A tryptophan on a strand of the target, a cyanobacterial AAA family ATPase, offers a broad aromatic face to a 93-residue minibinder. The site also takes in a glycine-rich loop and a helix bearing hydrophobic and polar side chains. All structures and binding effects here come from computation rather than measurement.

Target: MFQKATKTQSKLRLALSGPSGSGKTYSALAIAQHLGKTIALLDTEHGSASKYADRFDFDVCNLDDFHPSNYIKLIKAASSAEYDVIIIDSLSHAWFWELDQTSKAANSFMAWGNVRPLERALVDAMLGSPSHVIATMRTKTEWVIEENAKGKAAPRKIGTAPIQASNIEYEFDLAGELDLNHILTISKSRCPDLSNTTHHHPSKELADRLINWLTDGSPAPESAQSKCDRVKAAREEAGVDTESVRILIKNQFGRTSPKQLTSEQCDQIIELISQR

Starting binder: GLDDVRRAFSGLDPEEESMSRLFTFIQESKAAGESAEDVIATLFRVFRESGVSPEQQDLFTSLADILPPVFGPEVLGLHLASKLENSEYFPSD

Predicted complex (target, then binder):
Amino acid sequence: MFQKATKTQSKLRLALSGPSGSGKTYSALAIAQHLGKTIALLDTEHGSASKYADRFDFDVCNLDDFHPSNYIKLIKAASSAEYDVIIIDSLSHAWFWELDQTSKAANSFMAWGNVRPLERALVDAMLGSPSHVIATMRTKTEWVIEENAKGKAAPRKIGTAPIQASNIEYEFDLAGELDLNHILTISKSRCPDLSNTTHHHPSKELADRLINWLTDGSPAPESAQSKCDRVKAAREEAGVDTESVRILIKNQFGRTSPKQLTSEQCDQIIELISQR
Amino acid sequence: GLDDVRRAFSGLDPEEESMSRLFTFIQESKAAGESAEDVIATLFRVFRESGVSPEQQDLFTSLADILPPVFGPEVLGLHLASKLENSEYFPSD
């Protein structure tokens, strides 16, 4: 059934791209510290983010197996631990793993059939997190071979490109590119006021604008997972079996699962469980 | 020659001149019968000796655009493998 749309508060999905030395990790931490108090960083760079531990307060998990399921597991763990911000540094290593699978396969069409669902699941885990998510991506200078003024084949610079699946930046609320002078240019934005803006050494000012944009609305509705988890925790604490809770939900509200209830209805079920 | 590769990774030239030197080296190496694996190993060794600045990291990474016109698309797997095996020379920032 269709309902009238209302603006709700939401969490940031930010992509930061740039070449080596552009300050992607530093900029991610500098922005994140103003988005929330607790930061979880997934580090695929052999522990290199830990060199910033004297400047920023964050928890780190080193990732050296780049299968997308390992990223997903860590994102879900950080989300369940209620970190305010999750930094994925970097998303490019998952993409490198995916490319490696297809480059080694005898049938690249079949290899892509196996890899695409993993890529989509990783994207879905980032977008579905109750935390703010910042993902870094590597870029490179982009070159083509063209005939020069002397008639010889020669390389010509045509710009920069992320080392990533095409169109990944469209999945994020904001996508920006850092250069070697540490200037962030916003290339994609769901916030109109930020589109095509530039930010030198991005930190507090950008974070404050993003927070104002994301919190201008009603609080987000409680997720189905959160409703289920609260009822399960109450059931386990009270020593009540699952079938007794199912019957209670049906008798009180005519429903079969906590995810079909409102947050207030879940509160009532939890109170009734606790009275046992 | 090898002196051209050293010059390309020296940081003394504009990046288009540096990439042109690398492209010439790649073409000459192919014409001399060198394998893609050996060419990439030589390019990485000179890059590693160069001080490994952000500009040099980008230059080596960007070889992904100029190797395939000479060695064919399978070279991309070799180039990627070289970067992954030597990831300490390509930090995220």

Binder helices 2 and 4 meet that tryptophan, W143, and its neighbours, while helix 5 rests on target F96 and L99. Each mutant is compared with the parent sequence, the best design so far.

Binder M19, in helix 2, lies against target W143 and P155. How does M19W look for binding?

Result: Very poor; predicted binding deteriorates sharply. No reliable bound arrangement emerges, so one can only infer that a rigid indole fails to fit where flexible methionine does.

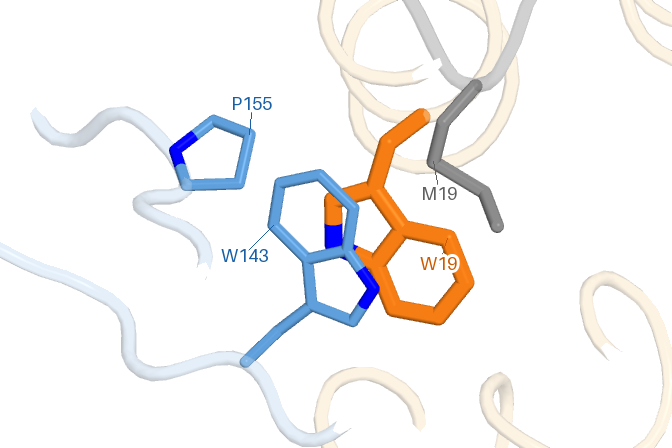
M19W beside target W143 and P155, with the old side chain gray, the new one orange and target residues blue. Only one of the repeated predictions is pictured each time, with dashes for its possible hydrogen bonds; the text goes by what most predictions agree on, which may be fewer bonds.

In helix 4, binder P54 grazes target S20, and binder D58 hydrogen-bonds to the backbone and side chain of target T141. What is your best estimate: does P54T with D58S strengthen, weaken or preserve binding?

Result: Weakens it greatly, by this estimate, leaving the binder's placement uncertain. Serine may be too short to keep the aspartate's bonds, but neither replacement is tested alone.

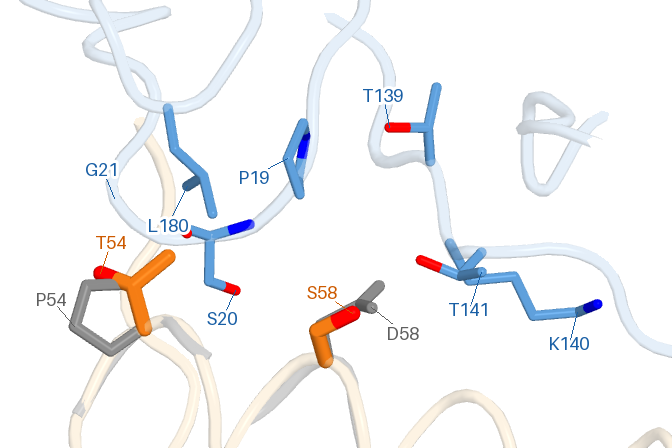
P54T and D58S overlaid on the parent's pose, near target S20, K140 and T141.

Binder F23, in helix 2, contacts target I145, A153 and P155, while Q57 of helix 4 hydrogen-bonds to target S20. Rate F23Y with Q57I: helps, hurts, or neutral?

Result: Neutral, as predicted. Tyrosine keeps target I145 and P155, isoleucine only brushes target S20, and binder I66 reaches target P155. The glutamine's bond may be dispensable, or small effects may cancel.

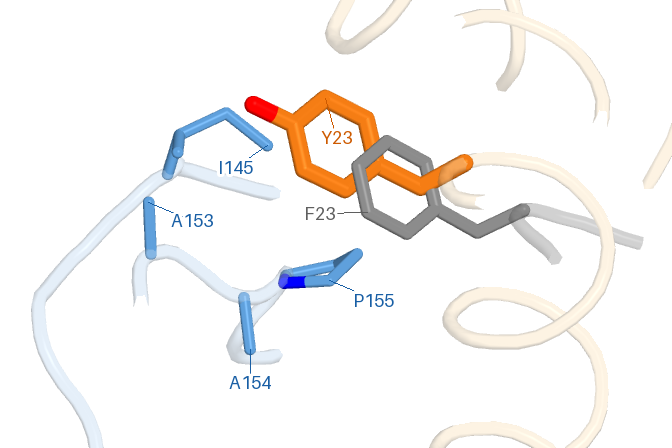
F23Y among target I145, A153 and P155.

The binder's own S20, in helix 2, touches target P155. Its D65, in helix 4, forms a salt bridge with target K140, rests on W143 and hydrogen-bonds to that residue's backbone. Would you expect S20R with D65L to loosen the binder's hold?

Result: Yes, the modelled hold loosens drastically, with no dependable pose. Leucine cannot make the aspartate's polar bonds, and arginine may crowd target P155; either could be responsible.

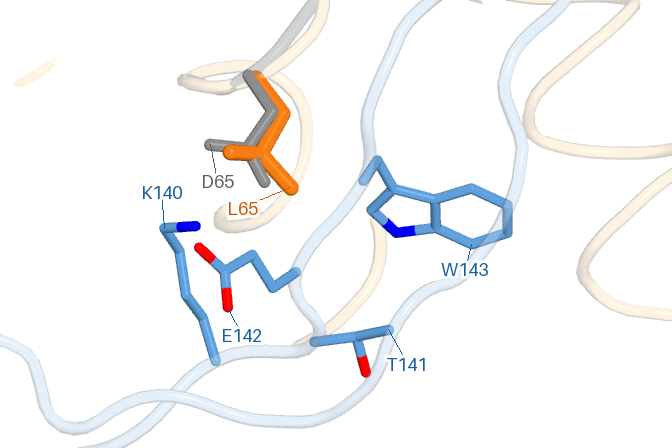
D65L overlaid on the parent's pose, beside target K140 through W143.

Binder E15, in helix 2, leans on target W143 and forms a salt bridge with K157. Does the E15P mutant weaken or strengthen the association?

Result: It does neither in the prediction. Proline still touches target W143, but the salt bridge goes, as does the hydrogen bond from binder E16 to the target K157 backbone. These links apparently contribute little.

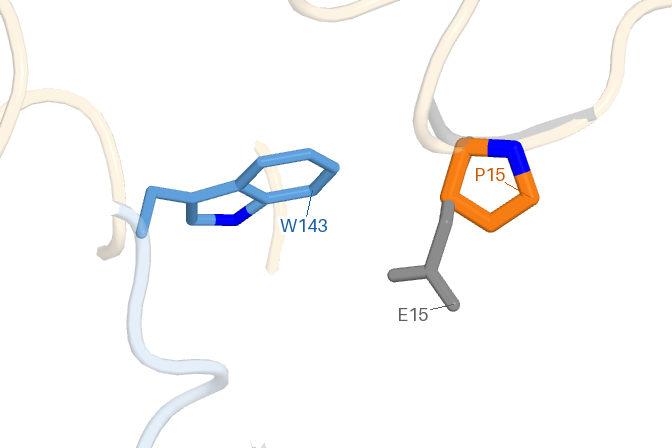
E15P beside target W143, with the old binder overlaid on the new pose.

Binder A81, in helix 5, has no consistent contact with the target. How does A81R look for binding?

Result: Promising: predicted binding improves, and A81R joins the parent sequence. Arginine hydrogen-bonds to target S103, probably because its length spans a gap that alanine leaves open.

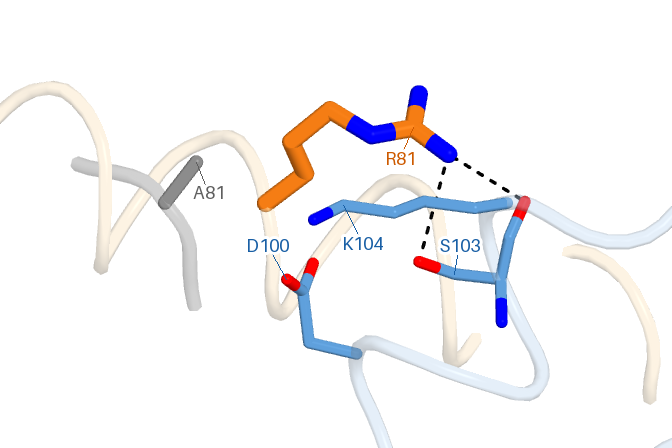
A81R near target D100, S103 and K104.

Binder T61, in helix 4, sits against target K140. By your estimate, does T61L strengthen, weaken or preserve binding?

Result: Strengthens it, by this estimate, and T61L is carried forward. Leucine nestles against target R138 and I163, plausibly burying more nonpolar surface. Binder Q57 also gains hydrogen bonds to target S20 and R138, though binder D93 loses contact with target G21 and K24.

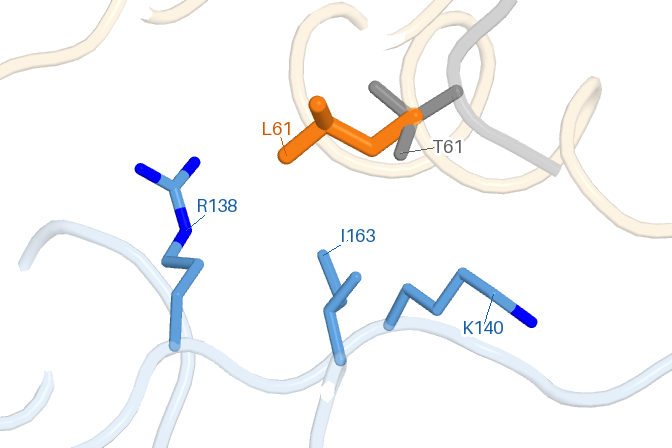
T61L among target R138, K140 and I163.

In helix 5, binder L80 contacts target F96 and I163. Binder K83 touches target F96, pairs with E45 and hydrogen-bonds to H93, while lying near the target's positive R138. Rate L80A with K83I: helps, hurts, or neutral?

Result: Helps, in the prediction, and both enter the parent sequence. Alanine meets target F96 and L99, isoleucine meets F96, and binder L84 gains target W97. Relief of charge repulsion and a closer fit may outweigh the lost polar bonds, though the credit cannot be divided.

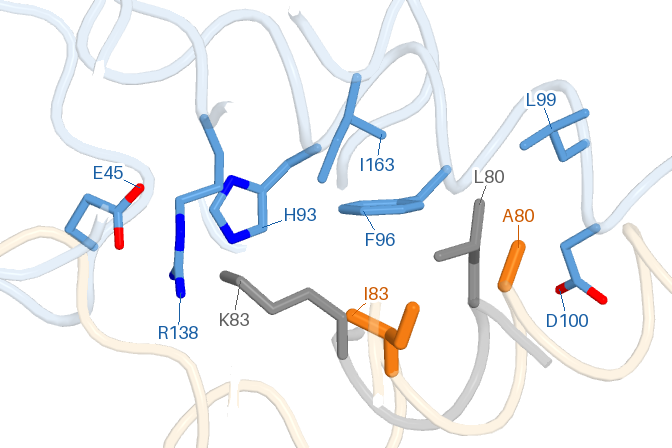
L80A and K83I near target E45, H93, F96, L99 and R138.

Binder E16, in helix 2, rests on target W143. Would you expect E16R to loosen the hold?

Result: No, the computed hold is about the same, and the parent sequence stays. Arginine also lies on target W143, suggesting that the sign of the charge matters little here.

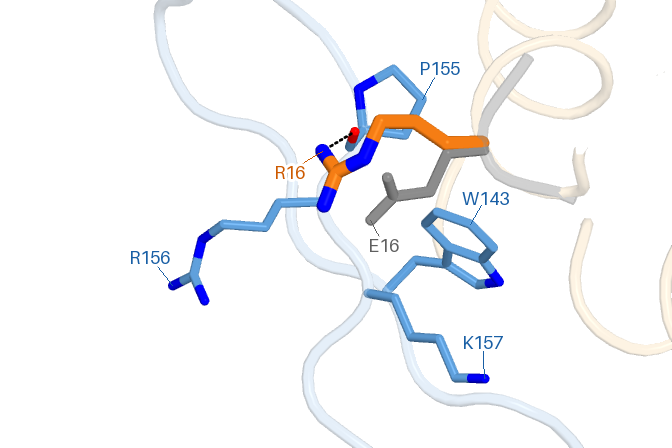
E16R near target W143, R156 and K157.

Binder E74, in helix 5, hydrogen-bonds to target S108. Does the E74H mutant weaken or strengthen the association?

Result: Neither, as modelled. Histidine gives up that bond and only skims target S103, so the bond is probably worth little.

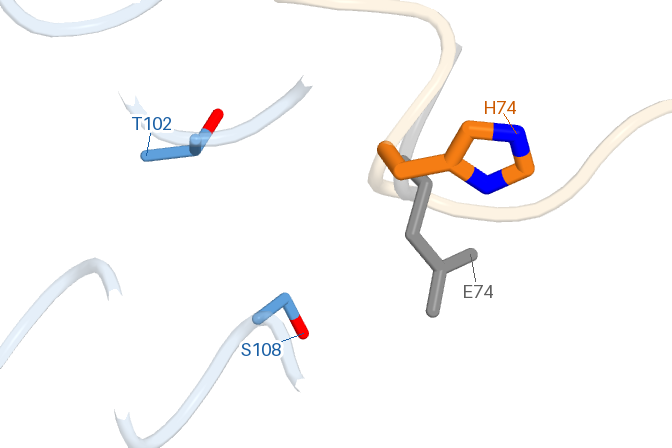
E74H near target T102 and S108.

Binder A80 touches target F96 and L99, and the backbone of P91, in the binder's tail, hydrogen-bonds to target S20 and R138. How does A80I with P91Y look for binding?

Result: Poor; predicted binding deteriorates. Isoleucine adds contact with target D100, while the tyrosine backbone keeps only target S20. Binder E74, L78 and R81 lose contacts, hinting that helix 5 shifts, although this mutant alone cannot assign blame.

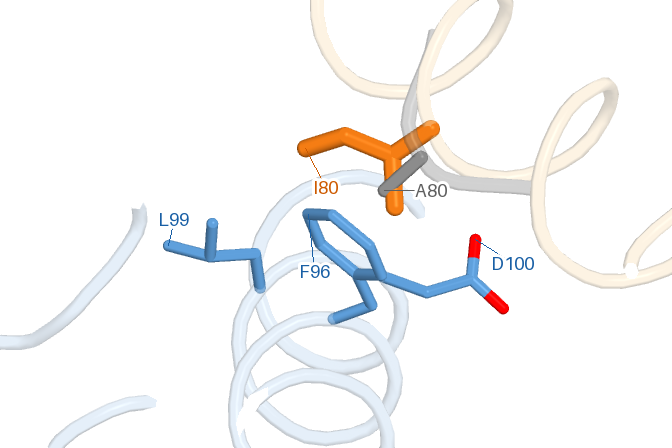
A80I beside target F96, L99 and D100.

Binder M19 still lies against target W143 and P155. Would you estimate that M19L strengthens, weakens or preserves binding?

Result: Preserves it, by this estimate, and methionine stays. Leucine keeps the same partners, so the position seems to accept a medium hydrophobic side chain while excluding tryptophan's bulk.

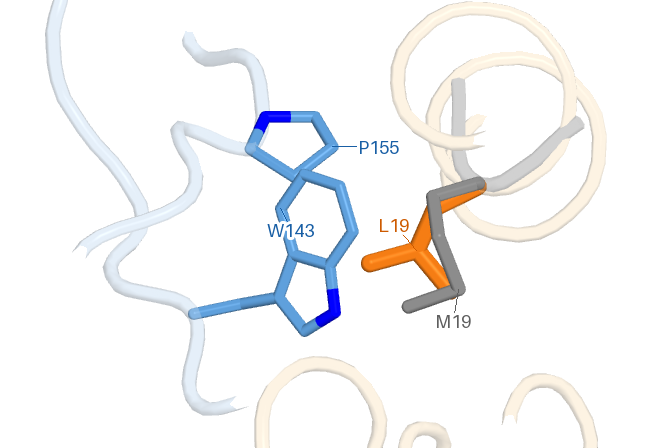
M19L beside target W143 and P155.

Binder E16 has target W143 as its partner. Rate E16I: helps, hurts, or neutral?

Result: Neutral for predicted binding. Isoleucine touches the same ring, as glutamate and arginine do, so a stretch of side-chain carbon may be enough.

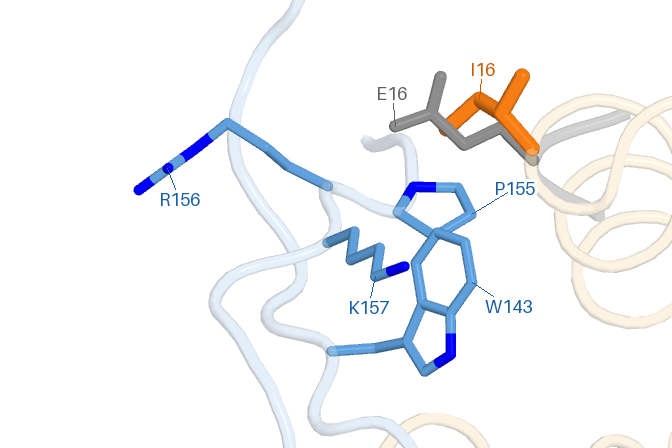
E16I near target W143, P155 and K157.

Binder A80 sits against target F96 and L99. Would you expect A80I alone to loosen the hold?

Result: Yes, the predicted hold loosens. Isoleucine keeps those partners, but binder E74 loses target S108, binder L78 loses target S103, and binder R81 no longer packs against target D100. The larger side chain probably props helix 5 away.

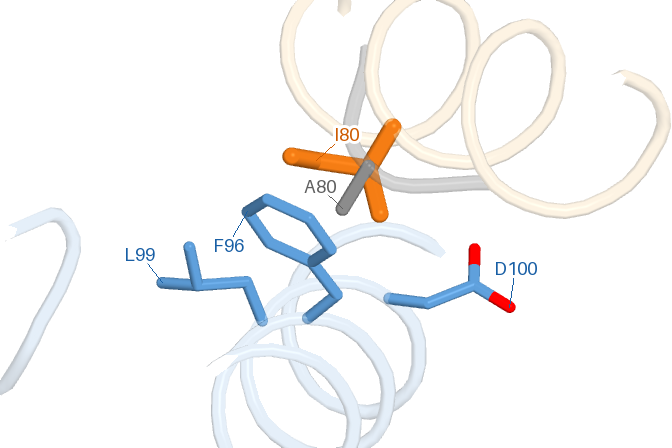
A80I alone, with target F96, L99 and D100.

Next to binder A80 and its target partners F96 and L99, binder R81 now forms a salt bridge with target D100 and a hydrogen bond with S103. Does A80T with R81K weaken or strengthen the association?

Result: Weakens it greatly, as computed. Threonine keeps alanine's partners, but lysine scarcely reaches target D100 and makes no bond to S103, and binder L84 loses target W97. Losing arginine's guanidinium group and adding a branch at position 80 may both matter.

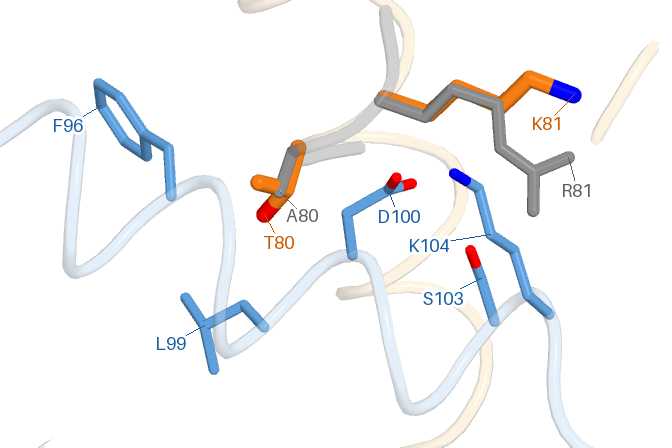
A80T and R81K near target F96, L99, D100 and S103.

Binder S87, in helix 5, hydrogen-bonds to target H46. How does S87A look for binding?

Result: Unremarkable, with predicted binding essentially unchanged. Alanine makes no lasting contact; perhaps the serine's bond offers little over one made to water.

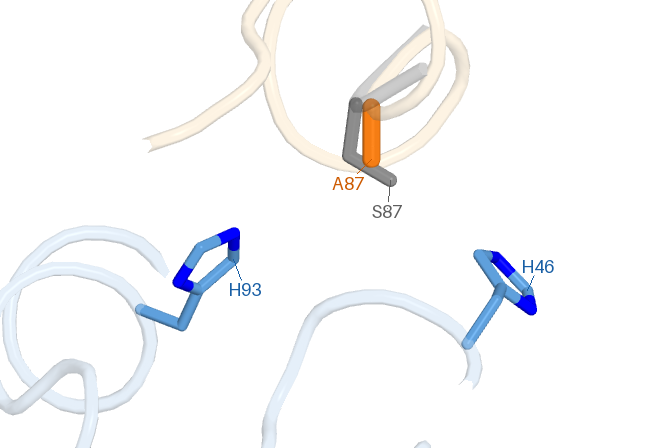
S87A near target H46 and H93.

The best design carries T61L, L80A, A81R and K83I, and is predicted to bind far better than the start, with a confidently modelled interface.

Its sequence: GLDDVRRAFSGLDPEEESMSRLFTFIQESKAAGESAEDVIATLFRVFRESGVSPEQQDLFLSLADILPPVFGPEVLGLHARSILENSEYFPSD

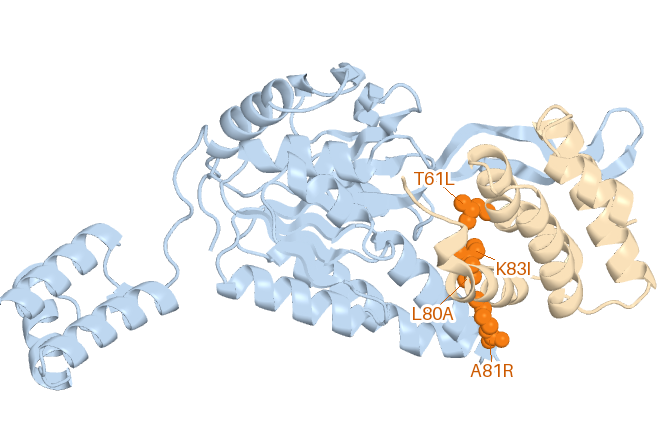
The final complex, with the target pale blue, the binder pale orange and side chains that differ from the start as orange spheres.

The predictions favor a binder that grips both the target's strands and its F96 helix. In binder helix 2, that means methionine or leucine at 19 against target W143 and P155, with an aromatic ring at 23. In helix 4, they favor leucine at 61 against target R138 and I163, and keeping the aspartates at 58 and 65 that bond to target T141, K140 and W143, although each aspartate is replaced only alongside another residue. In helix 5, they favor small alanine at 80 together with nonpolar isoleucine at 83 over target F96, and arginine at 81 reaching target D100 and S103.

Binder positions 15, 16, 74 and 87 tolerate the replacements tried. The predictions argue against tryptophan at 19, isoleucine at 80, and threonine at 80 combined with lysine at 81.